Side chains at the interface of a minibinder and a DUF2849 protein

The target was a DUF2849 domain-containing protein from Alphaproteobacteria: MPAKSVTANRLSDGTVVYLTPGGGWSEYVREADWREDKEEQQALLERGEADVARSIVLDAYLIDVAIGEDGTPWPTRNREVIRSLGPTTRLDLGKQAELEG

The starting design was a helical minibinder of 91 residues: SMLEIFTKFFIKYLERILYYAESLEDAIDYTEYSKNNLEKLYKKIKDEMSDEEKKISKEMINFFKEKLEKFKKEGSLKDIEVMKKVYDELQ

This is the structural model for those sequences.
């Protein structure tokens, strides 16, 4: 089964964020919680949707991730890779511009 | 202010359409996503907006509605240049 994580936009400023194991949100996809089980994926989504209802984030949804050898999730769909890092044609935009953070 | 939050989303969505899209299909999908999410954001924050702030926010939503219709019809380079001009003016 493919692993999935939950992403959204932070309501205060529109920043791309990912639901973490601790229940908060991180700007870094590498810190995202992920589940392989479909029922656990649904529970994770419901956790994100609860925060939509609380106006912490906007538009929570599941994304497919691959899990590296170090246990770190990485999006598999190109649109979500670009969303997490920034456009390949503008290295000064997105998280990729931070590089050393 | 609530309008500042709304404007931050508007700017981020313009940026995504202009620089994160790799195809016309991406530009169409991101424009539709932007419209839908600004509508969701509006519903969450409108009760804390003045009438003028509401008017400006609705104009931003309508901007994406109009661009979405044009992109679906024929994908206009003119509309991309308009979006870029608006993005640059809001920086």
């Amino acid at each position: 089964m493919p692993a999935k994580s939950v992403t959204a936009n932070r309501l205060s400023d529109g920043t791309v964020v990912y639901l973490t194991p601790g229940g908060g949100w991180s700007e870094y996809v590498r810190e995202a919680d992920w589940r392989e089980d479909k029922e656990e994926q649904q529970a994770l989504l419901e956790r994100g949707e609860a925060d939509v209802a609380r106006s912490i984030v906007l538009d929570a949804y599941l994304i497919d991730v691959a899990i590296g050898e170090d246990g770190t999730p990485w999006p598999t769909r190109n649109r979500e890779v670009i969303r997490s890092l920034g456009p390949t044609t503008r290295l000064d935009l997105g998280k990729q511009a931070e590089l050393e953070g | 202010s609530m309008l500042e939050i709304f404007t931050k989303f508007f700017i981020k969505y313009l940026e995504r359409i202009l620089y994160y899209a790799e195809s016309l299909e991406d530009a169409i999908d991101y424009t539709e996503y932007s419209k839908n999410n600004l509508e969701k954001l509006y519903k969450k924050i409108k009760d804390e907006m003045s009438d003028e702030e509401k008017k400006i926010s609705k104009e931003m939503i309508n901007f994406f509605k109009e661009k979405l219709e044009k992109f679906k019809k024929e994908g206009s380079l003119k509309d991309i240049e308009v979006m870029k001009k608006v993005y640059d003016e809001l920086q």

The site on the target included a nonpolar patch at Leu11 and Leu58, bordered by Asn9 and Asp59, and a helix bearing Asn78, Arg79, Ile82 and Arg83, followed by a loop. The binder faced it with its first two helices. All structures and binding outcomes here were computed, not measured. Each design made one binder mutation in the best design so far and was compared with it.

The first design carried Tyr13→Glu, replacing a helix 1 ring that only grazed target Asn9 and Leu58. It was predicted to diminish binding greatly. The glutamate stayed marginally in touch with Asn9, while binder Glu22 traded target Asn78 and Ile82 for the backbone of Thr88, suggesting an effect beyond the mutated site.

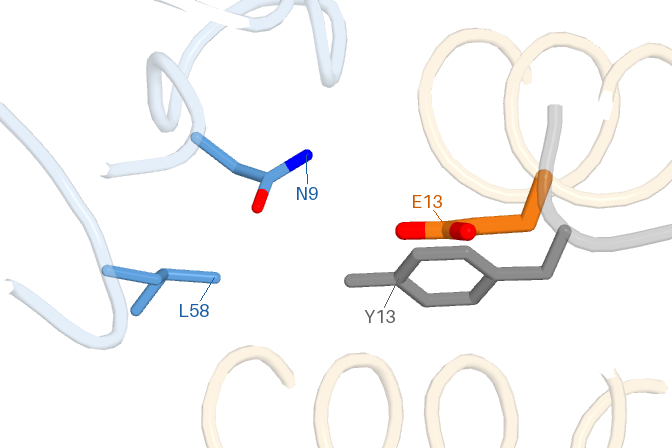
Binder Tyr13→Glu near target Asn9 and Leu58, with the old side chain gray, the new one orange and target residues blue. Each close-up shows one of several predicted models, with close polar atoms joined by dashes; only those that persist from model to model count as bonds in the text.

Tyr20→Asn changed a helix 1 residue that lay against target Ile82, Arg83, Gly86 and Pro87. By the model, this design was far less likely to bind. It could not be placed reliably, perhaps because a small amide cannot cover the surface that a ring does.

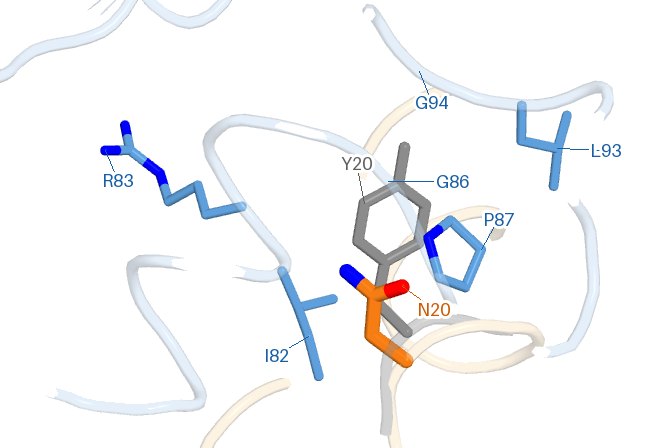
Tyr20→Asn laid onto the earlier pose, near target Ile82, Arg83, Gly86 and Pro87.

Tyr13→Leu put a nonpolar branch in place of the ring skirting target Asn9 and Leu58. It underperformed badly in silico. Leucine found no lasting partner, and binder Lys8 and Tyr20 lost target Asp13 and Arg83, respectively. Hydrophobicity alone apparently could not replace tyrosine in this setting.

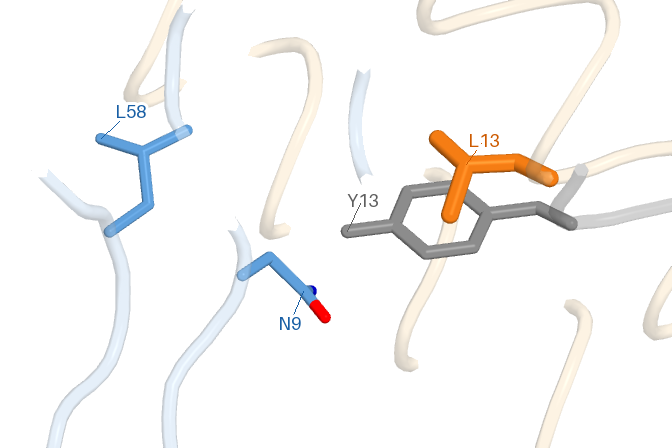
Tyr13→Leu beside target Asn9 and Leu58.

Phe9→Leu altered the helix 1 ring nestled among target Asn9, Leu11, Gly14 and Leu58. Predicted binding diminished sharply. No dependable complex emerged, and the smaller leucine probably filled this largely nonpolar patch too poorly.

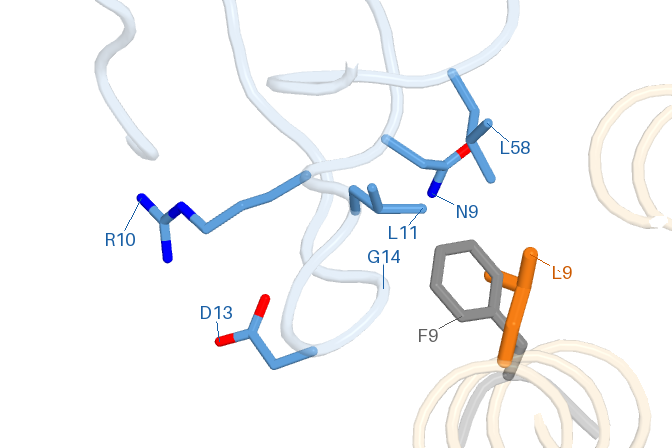
Phe9→Leu among target Asn9, Leu11, Gly14 and Leu58.

In helix 2, Leu41→Val shortened a side chain that touched target Leu11. The model rated the design much less likely to bind and left its placement uncertain. Valine has less reach and favors helices less than leucine, and either could have mattered.

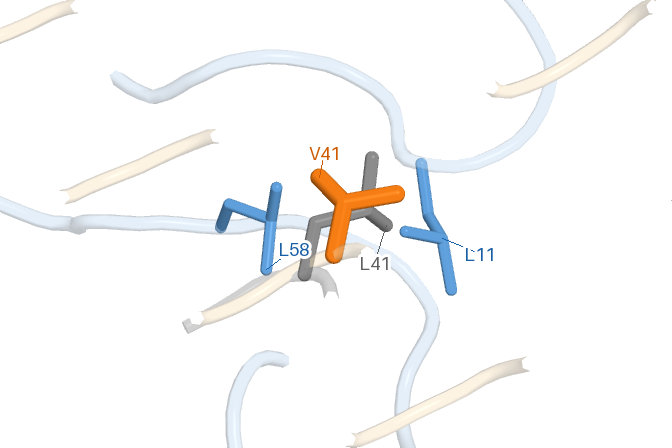
Leu41→Val with target Leu11 and Leu58.

Glu15→Ser replaced a helix 1 residue resting on target Leu93. This design underperformed by a wide margin in silico. Its position on the target was unresolved; serine may have been too short for the contact, or less supportive of the helix.

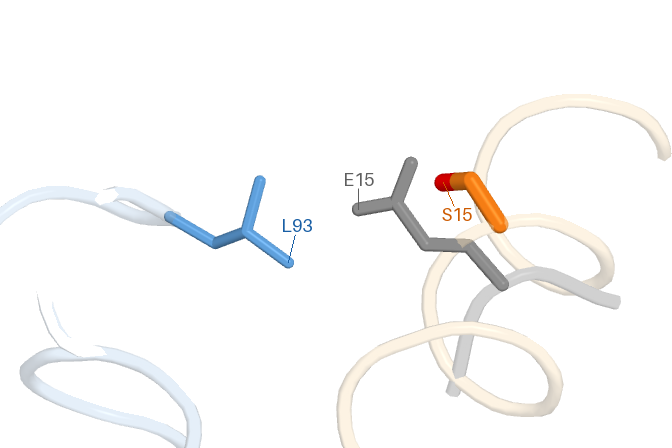
Glu15→Ser next to target Leu93.

Asp79→Pro lay in binder helix 4, where the aspartate had no consistent contact with the target. It was predicted to boost binding and was carried forward. Proline made no contact either, but the binder shifted on the site. Binder Glu15 gained target Pro87 and Thr88, and binder Arg16 lost a close approach of like charges with target Arg83, although binder Tyr19 and Tyr20 gave up some packing. Proline restricts the backbone, so it may have acted indirectly through the binder's shape.

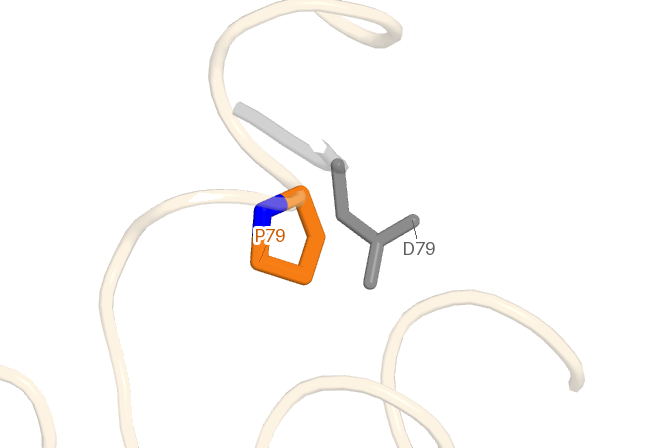
Binder Asp79→Pro, with the old binder laid onto the new pose and no target residue close enough to draw.

Tyr33→Lys removed a helix 2 ring that now hydrogen-bonded to target Tyr61 and Arg83 and leaned on Arg79 and Arg83. The mutation was predicted to diminish binding severely. No trustworthy arrangement was found, plausibly because lysine sacrificed the ring and brought positive charge toward the arginines.

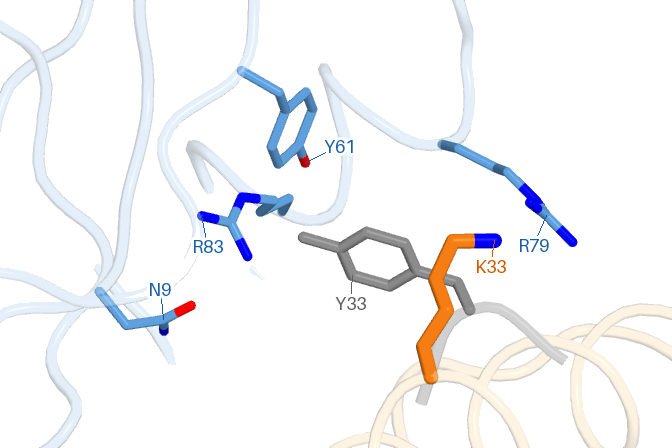
Tyr33→Lys among target Asn9, Tyr61, Arg79 and Arg83.

Asp26→Thr changed a helix 2 residue that hydrogen-bonded to target Asn78 and touched Ile82. The design was far less likely to bind, by the model, and lacked a well-defined complex. Threonine branches close to the backbone, which may have suited this helical position poorly.

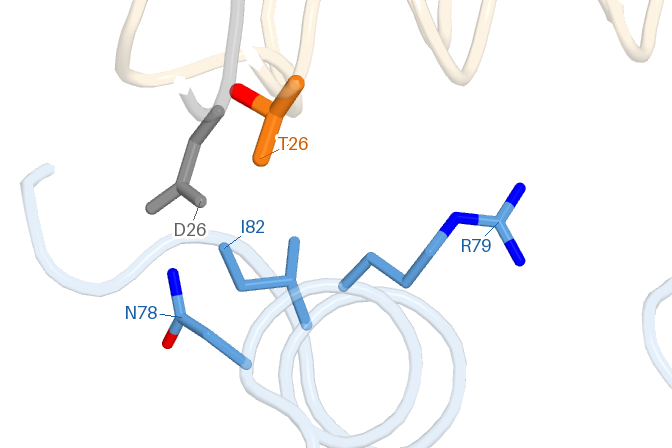
Asp26→Thr near target Asn78, Arg79 and Ile82.

Asp26→Tyr substituted an aromatic ring for the same partner of target Asn78 and Ile82. It underperformed heavily in silico. Again the binder had no reliable placement, possibly because the rigid ring was hard to accommodate against the target helix.

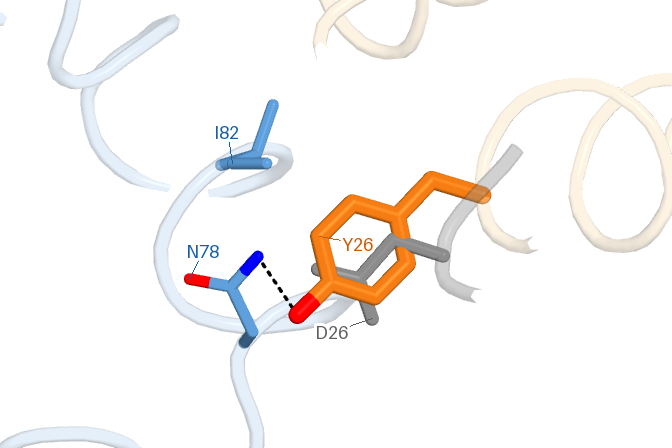
Asp26→Tyr facing target Asn78 and Ile82.

Asn37→Leu replaced a helix 2 amide that only brushed target Leu58 and Asp59. It outperformed the best design so far in silico and was kept alongside Pro79. Leucine packed against target Asn9, Leu58 and Asp59, while binder Tyr13 gained a hydrogen bond to Asn9 and binder Asp29 met target Arg79. A helix-favoring, nonpolar residue of similar size probably fitted the edge of the leucine patch better.

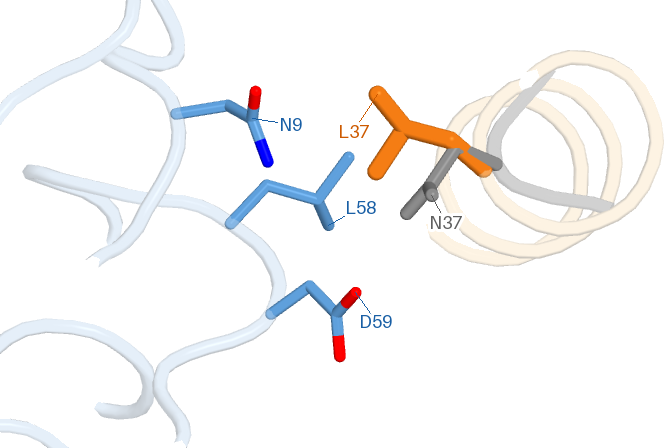
Asn37→Leu with target Asn9, Leu58 and Asp59.

Lys40→Met changed a helix 2 residue that lay against target Asp59 and formed a salt bridge with it. Modelled binding diminished greatly. Methionine preserved the packing but not the bridge, and several helix 1 contacts rearranged. The charge therefore seemed to supply something that length alone could not.

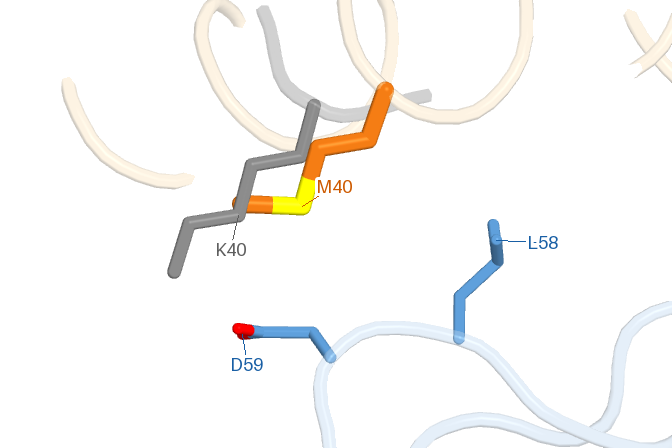
Lys40→Met beside target Leu58 and Asp59.

Tyr20→Gln replaced a ring that by now covered target Ile82, Leu85, Gly86 and Thr88, with hydrogen bonds to the loop backbone and Gln96. The model found this design much less likely to bind. Of those partners, glutamine retained only Ile82. As with asparagine, an amide seemed a poor substitute for a broad ring with a hydroxyl tip.

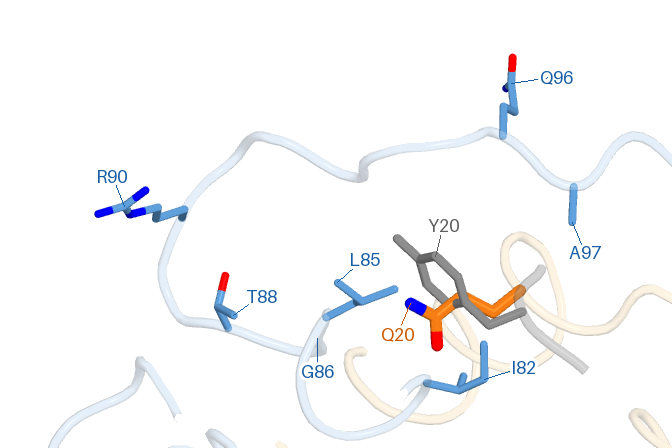
Tyr20→Gln near target Ile82, Leu85, Gly86, Thr88 and Gln96.

Leu41→Tyr enlarged a side chain that now rested on target Leu58. It underperformed severely in silico. Tyrosine reached both Leu11 and Leu58, but binder Ile5 lost target Ser12, and binder Lys8 and Lys12 lost their packing against target Asp13. The extra bulk may have pried helix 1 away; together with the valine result, this suggested a narrow size preference.

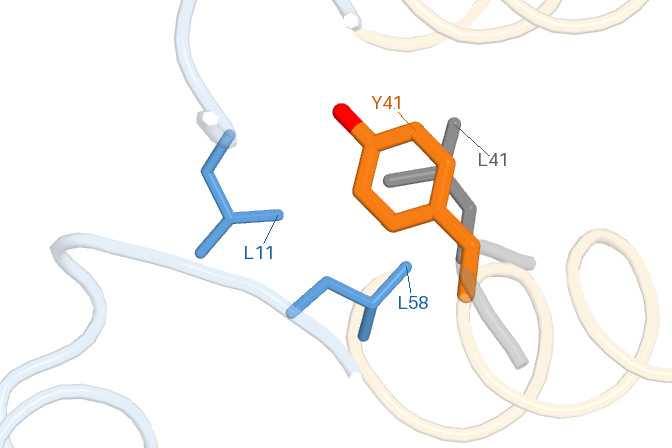
Leu41→Tyr beside target Leu11 and Leu58.

Tyr30→Met exchanged a helix 2 ring spanning target Arg79, Ile82 and Arg83 for a flexible chain. It was predicted to diminish binding. Methionine held only Ile82, probably because it lacked the flat face that packs well against arginines.

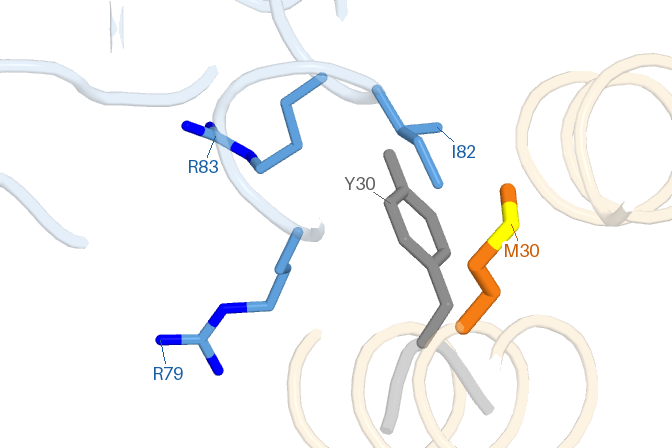
Tyr30→Met with target Arg79, Ile82 and Arg83.

Tyr13→Glu was then made in the binder containing Pro79 and Leu37, where the tyrosine hydrogen-bonded to target Asn9 and Arg83. The design was more likely to bind, by the model, and became the best design so far. Glutamate only grazed Asn9. Elsewhere, binder Lys44 packed against target Leu58, and binder Arg16 no longer sat near the like charge of target Lys95, though binder Ile5 and Tyr19 lost contacts. These changes did not clearly explain the gain, but the contrast with the first design showed that the mutation's effect depended on its background.

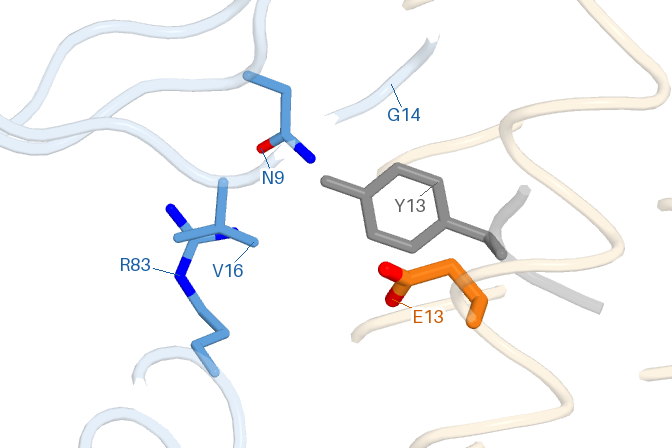
Tyr13→Glu among target Asn9, Gly14, Val16 and Arg83.

Ser1→Arg altered the binder's amino terminus, which had no stable partner on the target. Predicted binding was essentially unchanged, and the mutation was not kept. Arginine also made no lasting contact, as might be expected outside the interface.

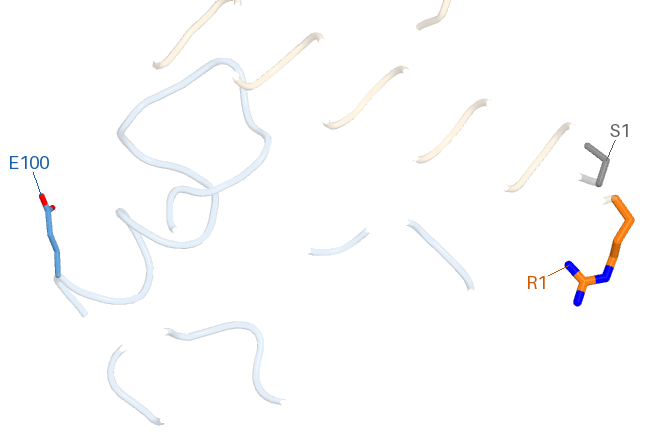
Ser1→Arg with target Glu100.

Asp26→Lys reversed the charge of the residue that hydrogen-bonded to target Asn78 and touched Ile82. It performed about equally in silico, so aspartate stayed. Lysine packed against both partners without the hydrogen bond, implying that neither that bond nor negative charge was essential. Its flexibility may have allowed a fit denied to threonine and tyrosine, although those were tried in an earlier background.

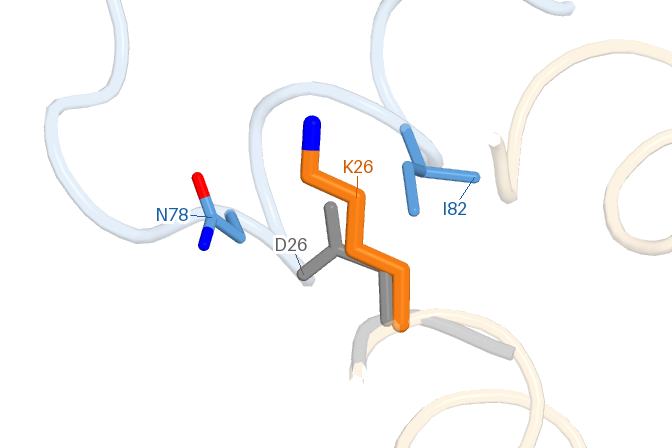
Asp26→Lys beside target Asn78 and Ile82.

The best design overall combined Asp79→Pro, Asn37→Leu and Tyr13→Glu, had a confidently modelled interface, and far outperformed the start in silico: SMLEIFTKFFIKELERILYYAESLEDAIDYTEYSKNLLEKLYKKIKDEMSDEEKKISKEMINFFKEKLEKFKKEGSLKPIEVMKKVYDELQ

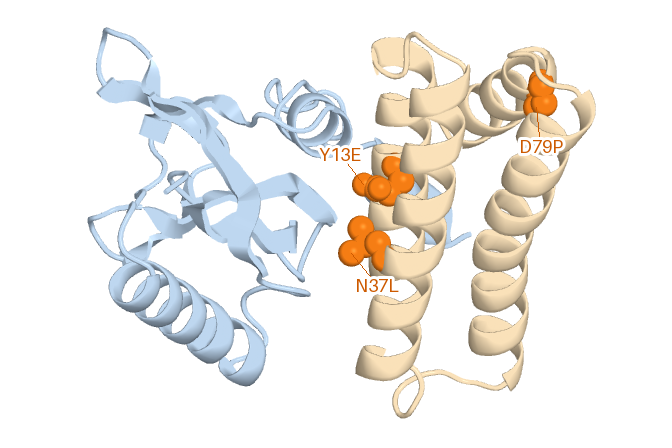
The final complex, with the target pale blue, the binder pale orange and the mutated side chains Glu13, Leu37 and Pro79 as orange spheres.

The predictions favored a binder that covered both parts of the site. Around target Asn9, Leu11 and Leu58, they preferred closely fitted nonpolar side chains: binder Phe9, Leu37 and Leu41, with a positive Lys40 paired to target Asp59. Along the target helix and loop from Arg79 to Gly86, they preferred the rings of binder Tyr20, Tyr30 and Tyr33. Binder Glu15 also reached that loop, and binder Arg16 hydrogen-bonded to the nearby target backbone, though it was never varied.

The predictions disfavored replacing those rings or Phe9 with nonaromatic side chains, shortening Glu15, neutralizing Lys40, resizing Leu41, or placing threonine or tyrosine at binder position 26, where aspartate or lysine served. They also favored binder Pro79 away from the interface, and Glu13 only once Pro79 and Leu37 were present, so a mutation rejected in one setting could merit another test after the binder had shifted.